Side-chain replacements in a minibinder against a recombinase catalytic domain

The surface covered by the binder in this study was formed mostly by helices, with smaller contributions from loops and a strand. It belonged to the target, a resolvase/invertase-type recombinase catalytic domain-containing protein from Bacillota. All structures and binding effects described here were computed, and none was measured.

Target sequence: MQKLKMAAYCRVSTDQEEQLLSYENQVNYYTNYISENPLYEYAGTYADEGISGTNTKKRDEFNRMIADCRAGKIDMIITKSISRFARNTLDCLNYVRELKDLGIGIIFEKENINNLRAKGEVLLTILSSLAQDESRSIS

The binder had 68 residues, folded into three helices, and began with this sequence: NPEVEYQVRLVLKNADRLLKFIKRNPELLEQLIYITFSLIIQTDDPEYAKRLEEFLKELEKIKEKQNQ

Modelled complex:
């Protein structure tokens, strides 16, 4: 079975010497994470400078990653959170739609989102809470 | 994926009820946002994806008001 090529997208500190350590730590983390799963093959780490208030001007590595996705070099992306990927969930959807059209999966670690895996138990818990809440209102 | 499409139909069927509920239960808002986002990126039906995006926009509006 052919392994899926997984790339990591991350953000590094703008502080001088801390930036190199932050990058190395994130590369080691994602290399180990990806290598421990037999379904994946490491396709690289793409890292942009920035901590908070990130804007599109400093996303050369993100743009390079997207270009590599379009070129068929990446099958799956992992990143820490939606906020590292885009300014908000609505902006994030534009990129994820393109990735889905290319057949590329994405994992958001903090939000525990994987676009190739459904998790129905959380929705059922919410719907059960909805039904319970409405039952109190009626009775 | 039939499990994904089932969940999509459940959210859309209950959208108005969920909006009322989530205003009364703000601790669940973030989970509902992320579930909705996840379903949008997984569904194969472009019309359902569009309706889910409108639902997500309403959830994000509620989140923004809670942060004021």
């Amino acid at each position: 079975m052919q392994k899926l090529k997984m790339a990591a997208y991350c953000r590094v500190s703008t502080d001088q010497e801390e930036q190199l350590l932050s990058y190395e730590n994130q590369v080691n983390y994602y290399t180990n994470y990806i290598s421990e799963n037999p379904l994946y093959e490491y396709a690289g780490t793409y890292a942009d400078e920035g901590i908070s208030g990130t804007n599109t001007k400093k996303r050369d590595e993100f743009n390079r990653m997207i270009a590599d996705c379009r070129a068929g070099k990446i099958d799956m992306i992992i990143t820490k959170s939606i906020s590292r990927f885009a300014r908000n969930t609505l902006d994030c959807l534009n990129y994820v739609r393109e990735l889905k059209d290319l057949g590329i999966g994405i994992i958001f670690e903090k939000e525990n989102i994987n676009n190739l895996r459904a998790k129905g138990e959380v929705l059922l818990t919410i719907l059960s809470s909805l039904a319970q809440d409405e039952s109190r209102s009626i009775s | 994926n039939p499990e994904v499409e089932y969940q999509v139909r459940l959210v859309l069927k209950n959208a108005d009820r969920l909006l009322k509920f989530i205003k009364r239960n703000p601790e669940l808002l973030e989970q509902l946002i992320y579930i909705t986002f996840s379903l949008i990126i997984q569904t194969d039906d472009p019309e359902y994806a569009k309706r889910l995006e409108e639902f997500l926009k309403e959830l994000e509006k509620i989140k923004e008001k809670q942060n004021q």

The starting design could not be placed on the target with confidence. In each round, a script applied one or more replacements to the best design so far, called the baseline, and the variant was compared with it.

1. The first round made L32R, Y34L and I40Q, all in the binder's second helix, and gave a likely poorer binder than the baseline. Two aliphatic side chains became charged or polar, and an aromatic ring gave way to leucine. Losing nonpolar surface could have disturbed either the fold or its fit to the target, but neither design had a reliable placement, so contacts could not explain the result. The replacements were discarded.

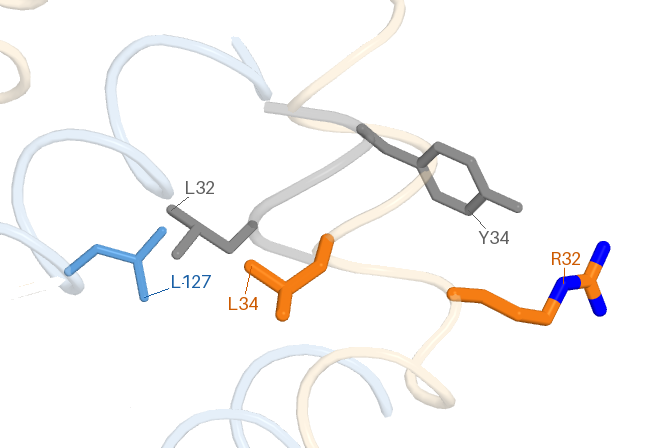
Y34L and L32R near target Leu127, with the old binder laid onto the new pose; in all close-ups, old side chains are gray, new ones orange and target residues blue. Dashes in these pictures mark polar contacts in a single prediction; the description keeps to bonds found in a majority of the models.

2. With V11A, I35F and E53D in place, one in each binder helix, predicted binding was weaker than for the baseline. Alanine removed nonpolar bulk at position 11, phenylalanine added a rigid ring at 35, and aspartate held the negative charge at 53 on a shorter side chain less suited to a helix. The complex remained uncertain, and the loss could not be assigned to any one change. None was kept.

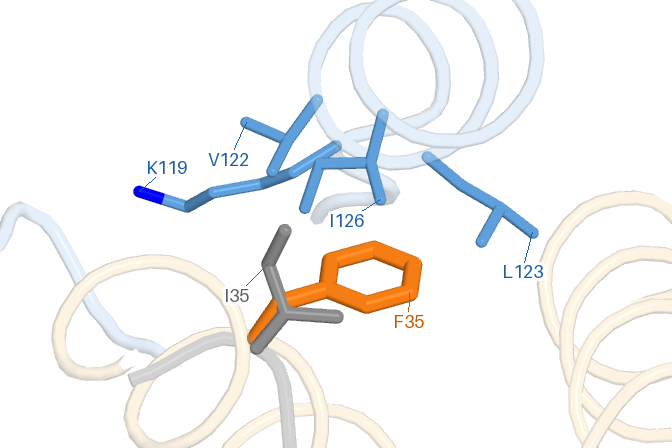
I35F with target Lys119, Val122, Leu123 and Ile126.

3. For K13R, D44E and K57R, the binding outlook was likely neutral. These replacements lay in the binder's first helix, the loop after its second helix, and its third helix, respectively. Each preserved a charge while altering its reach or shape, and such conservative changes often have little effect. No dependable interface appeared, and the baseline was retained.

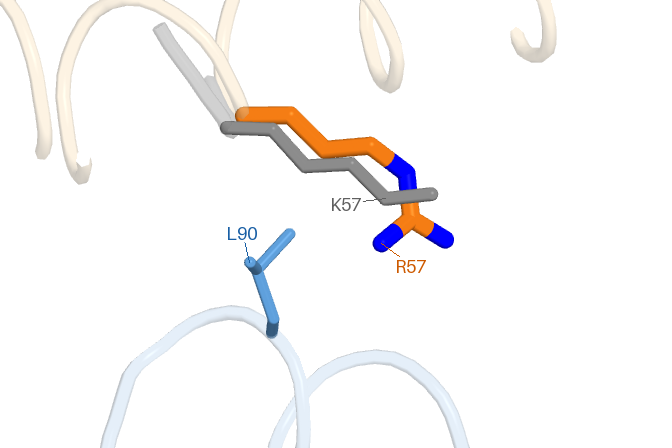
K57R with target Leu90.

4. The combination of R17K, T43D and E60Y was predicted to reduce affinity for the target. In the binder's first helix, lysine kept the positive charge at 17 but offered fewer hydrogen-bond donors than arginine. Loop position 43 gained a negative charge, while position 60 in the third helix traded one for an aromatic ring. Without a trustworthy model of either complex, the cause stayed unresolved, and the set was dropped.

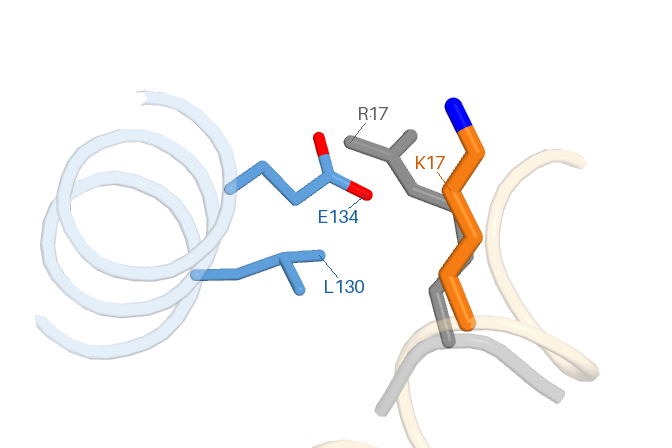
R17K with target Leu130 and Glu134.

5. Introducing F21K, Q31F and A49Y, in the binder's first, second and third helices, produced a likely weaker binder. A flexible, charged chain replaced the ring of Phe21, and large rings replaced Gln31 and the small Ala49. The net gain in aromatic side chains evidently did not help in this combination, although the placement was too doubtful to show why. The starting design remained the baseline.

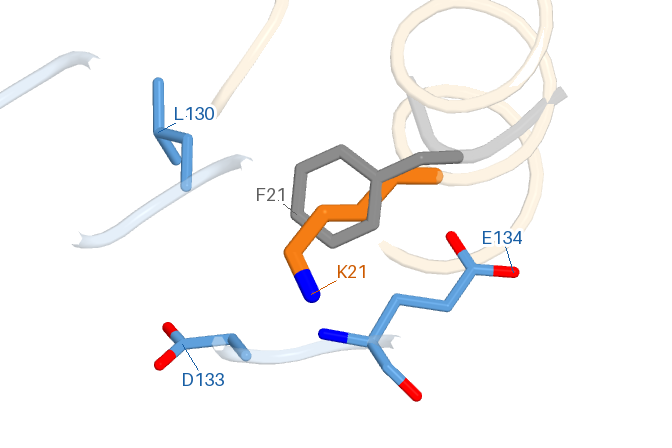
F21K with target Leu130, Asp133 and Glu134, with the old binder laid onto the new pose.

6. With I40T alone, modelled binding was about the same as for the baseline. Threonine kept the branched shape of isoleucine at this position in the binder's second helix, but was smaller and carried a hydroxyl group. This variant could be positioned on the target, with Thr40 resting against target Leu93, a contact that suits threonine's methyl group. An identifiable contact did not amount to a predicted gain, however, and Ile40 stayed.

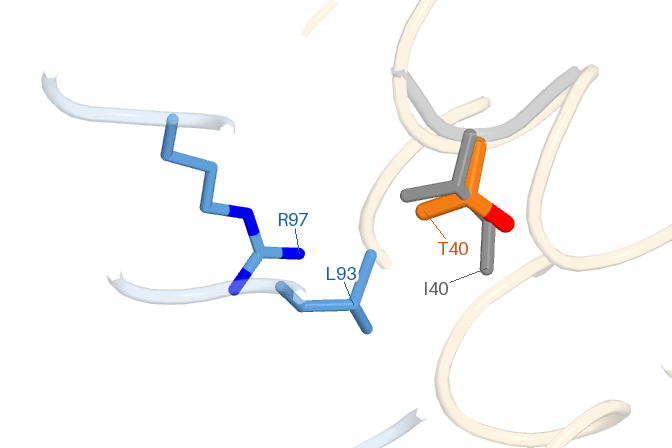
I40T with target Leu93 and Arg97.

7. The binding outlook for F21N, I40N and L56F was likely negative. Small polar amides replaced hydrophobic side chains in the binder's first and second helices, and a ring replaced leucine in the third. Asparagine is a poor helix former and offers little nonpolar surface, either of which might have mattered. As in round 5, loss of Phe21 accompanied a decline, but the other changes and the uncertain placement prevented a firm attribution. The variant was set aside.

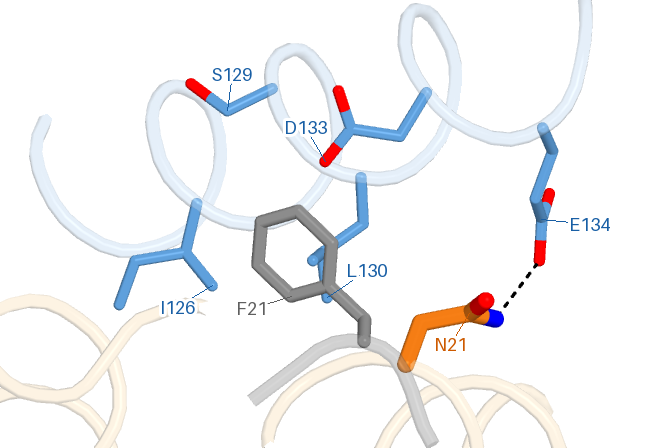
F21N with target Ile126, Ser129, Leu130, Asp133 and Glu134.

8. Together, R17L, R24A and I40V lowered the predicted affinity. The binder's first helix lost two positive charges, and position 40 in the second helix lost a methylene group. Since the similarly sized threonine had been tolerated at 40, the arginines were the more plausible source of the loss. This was only an inference, as no reliable contacts were available, and the replacements were not carried forward.

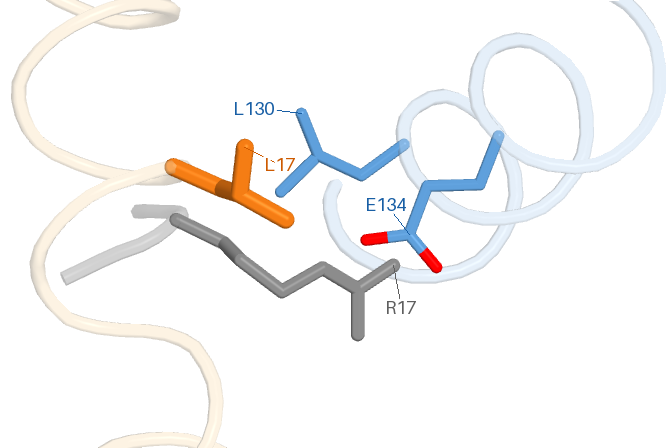
R17L with target Leu130 and Glu134.

9. L28S, near the start of the binder's second helix, left the design likely on par with the baseline. Exchanging leucine for a small hydroxyl-bearing side chain can be costly at a buried site, so the result suggested that little depended on Leu28 in this design. The position of the binder on the target was still unsettled, and serine was not adopted.

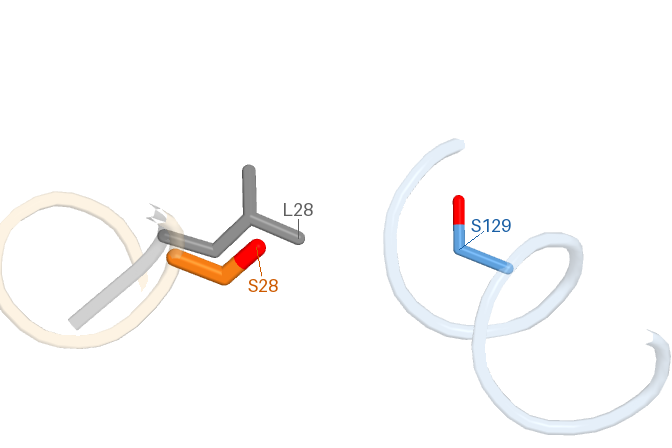
L28S with target Ser129.

10. With D44M in the loop between the binder's second and third helices, expected binding was essentially unchanged. A short acidic side chain became a longer, flexible, nonpolar one, yet no convincing interface emerged. Taken with round 3, this suggested that neither charge nor length at 44 was limiting. Asp44 was retained.

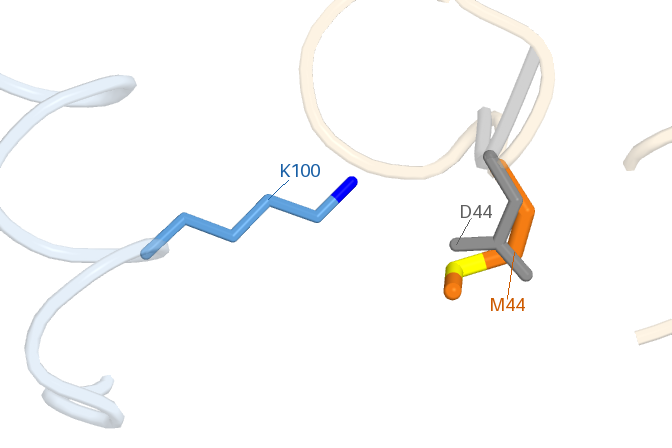
D44M with target Lys100.

11. For Y34F in the binder's second helix, the predicted effect on binding was neutral. The replacement removed only the hydroxyl group of tyrosine and left the ring intact. That hydroxyl therefore seemed neither a major asset nor a major obstacle, though the complex was too uncertain to reveal its partners. The baseline did not change.

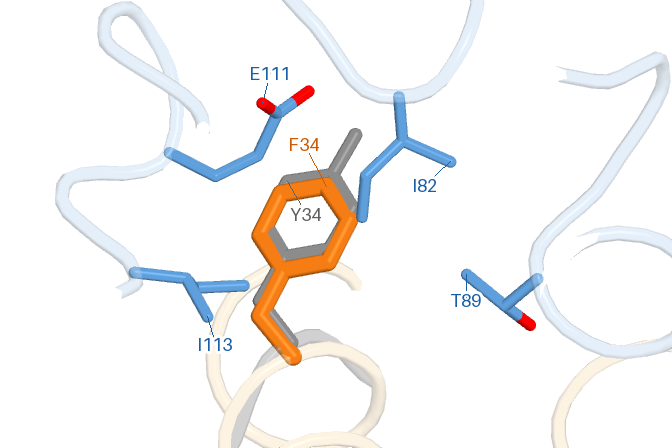
Y34F with target Ile82, Thr89, Glu111 and Ile113.

12. The I35L replacement, at the next position of the same helix, was computed to be neutral with respect to affinity. Leucine has the same size and much the same hydrophobicity as isoleucine, but branches one carbon farther from the backbone. Moving the branch did not settle the binder onto the target, and Ile35 was kept.

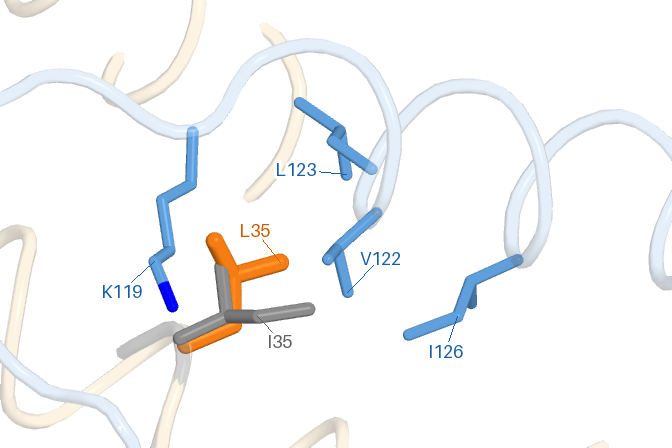
I35L with target Lys119, Val122, Leu123 and Ile126.

13. N25A, in the loop joining the binder's first two helices, gave a design likely comparable to the baseline. Alanine removed an amide capable of hydrogen bonding, apparently at little cost. Neither version had a credible placement from which to read contacts, and the replacement was not taken up.

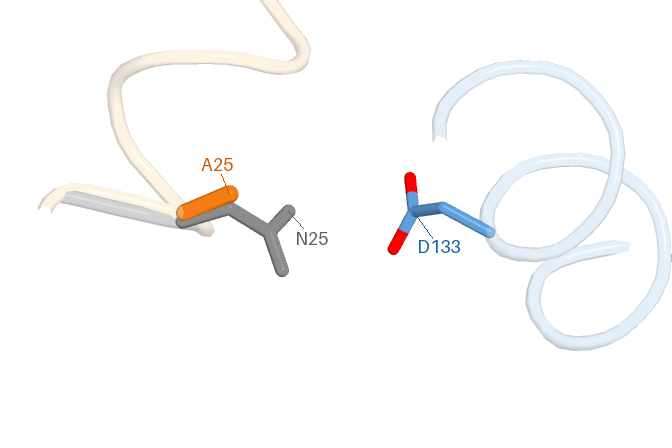
N25A with target Asp133.

14. With L10R in the binder's first helix, predicted binding was far stronger than for the baseline. Whereas the Leu10 design had no reliable placement, the variant adopted a defined one, with Arg10 lying against target Leu127. Arginine has a nonpolar stem that can cover a leucine while its charged tip stays in water, so it may have suited the edge of a hydrophobic patch. That contact alone did not readily explain so large a gain, but the replacement was made singly and the effect belonged to it. This design became the baseline.

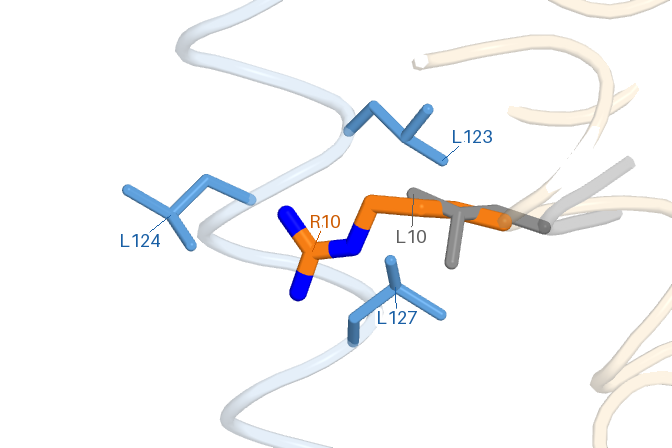
L10R with target Leu123, Leu124 and Leu127.

15. The binding outlook for Q7N, L28K and Y34V was likely positive. In the binder's first helix, the shorter Asn7 preserved the contact that Gln7 had made with target Leu123. In the second helix, neither Leu28 nor Lys28 touched the target consistently, which made this a reasonable site for a charge. Tyr34 had lain against target Ile82, Thr89 and Glu111, whereas Val34 retained only Glu111. Elsewhere, binder Gln42 gained a contact with target Leu116. Removing the ring may have let the helix settle differently, but leucine at 34 had been part of a setback in round 1, and no variant isolated valine. All three replacements entered the baseline.

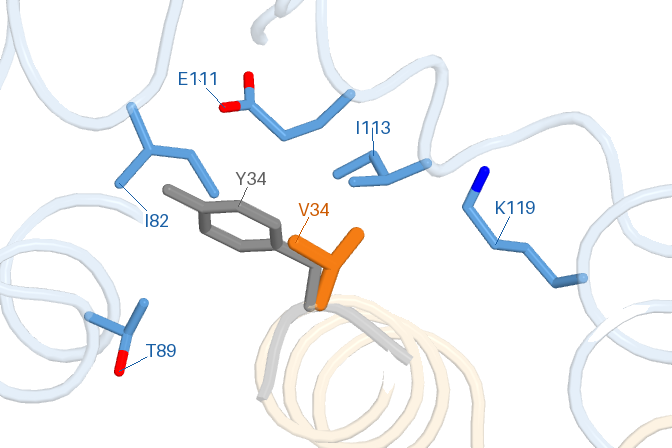
Y34V with target Ile82, Thr89, Glu111, Ile113 and Lys119.

16. The set N1S, N25H and I35V enhanced the predicted affinity. At the binder's amino terminus, Ser1 only grazed target Leu116, as Asn1 had. In the first connecting loop, Asn25 had made marginal contact with target Asp133, while His25 lay against it and formed a hydrogen bond, a natural pairing of imidazole and carboxylate. In the second helix, the smaller Val35 kept the contacts of Ile35 with target Val122 and Leu123, and binder Leu32 newly met target Ile126. The hydrogen bond and the added nonpolar contact were plausible reasons for the gain, although the replacements were not tested separately. All three were kept.

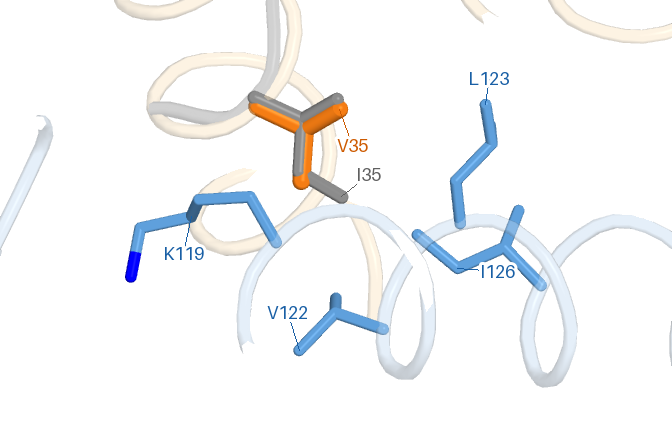
I35V with target Lys119, Val122, Leu123 and Ile126.

The design from round 16 was the best overall, carrying N1S, Q7N, L10R, N25H, L28K, Y34V and I35V. It was predicted to bind far better than the starting design, and its interface was modelled with confidence.

Final sequence: SPEVEYNVRRVLKNADRLLKFIKRHPEKLEQLIVVTFSLIIQTDDPEYAKRLEEFLKELEKIKEKQNQ

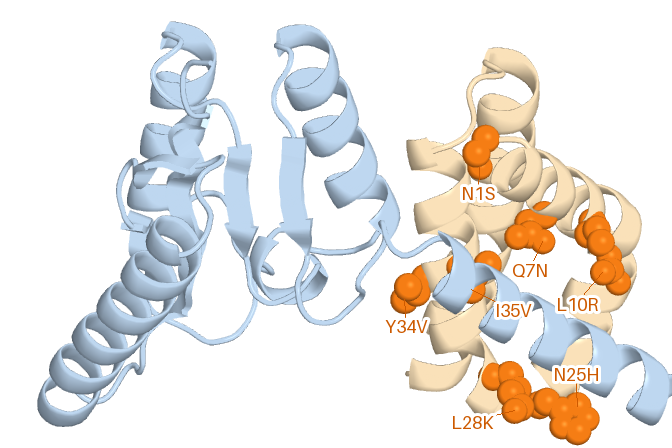
The whole final complex, with the target pale blue, the binder pale orange and the side chains that differ from the start shown as orange spheres.

For this target, the predictions favored nonpolar coverage of two neighboring regions. The first was the helix bearing target Val122, Leu123, Ile126, Leu127 and Leu130, covered by binder Val11, Leu18, Phe21, Leu32 and Val35, together with Asn7, Asn14, Gln31 and Arg10. Arginine in place of leucine at 10 was the only replacement shown to help by itself. In the second region, binder Phe37 met target Ile82, Thr89, Cys92, Leu93, Phe108 and Ile113, supported by the aliphatic Ile33, Ile40, Ile41 and Leu56. Phe37 was never varied, so the case for a large hydrophobic side chain there rested on its contacts.

Around these regions, the models favored complementary polar groups. Binder Arg17 formed a salt bridge with target Glu134, binder Arg24 and His25 engaged target Asp133, and binder Glu53 paired with target Arg97. Binder Ser38 and Gln42 hydrogen-bonded to the backbone of target Ile113, and binder Glu60 to the backbone and side chain of target Thr89.

The predictions argued against polar or charged replacements of binder Phe21 and Leu32, and against altering Arg17, Arg24, Glu53 or Glu60, though each warning came from combined changes in designs of uncertain placement. They gave no support to extra bulk at binder positions 34 and 35, where the best design carried compact valines.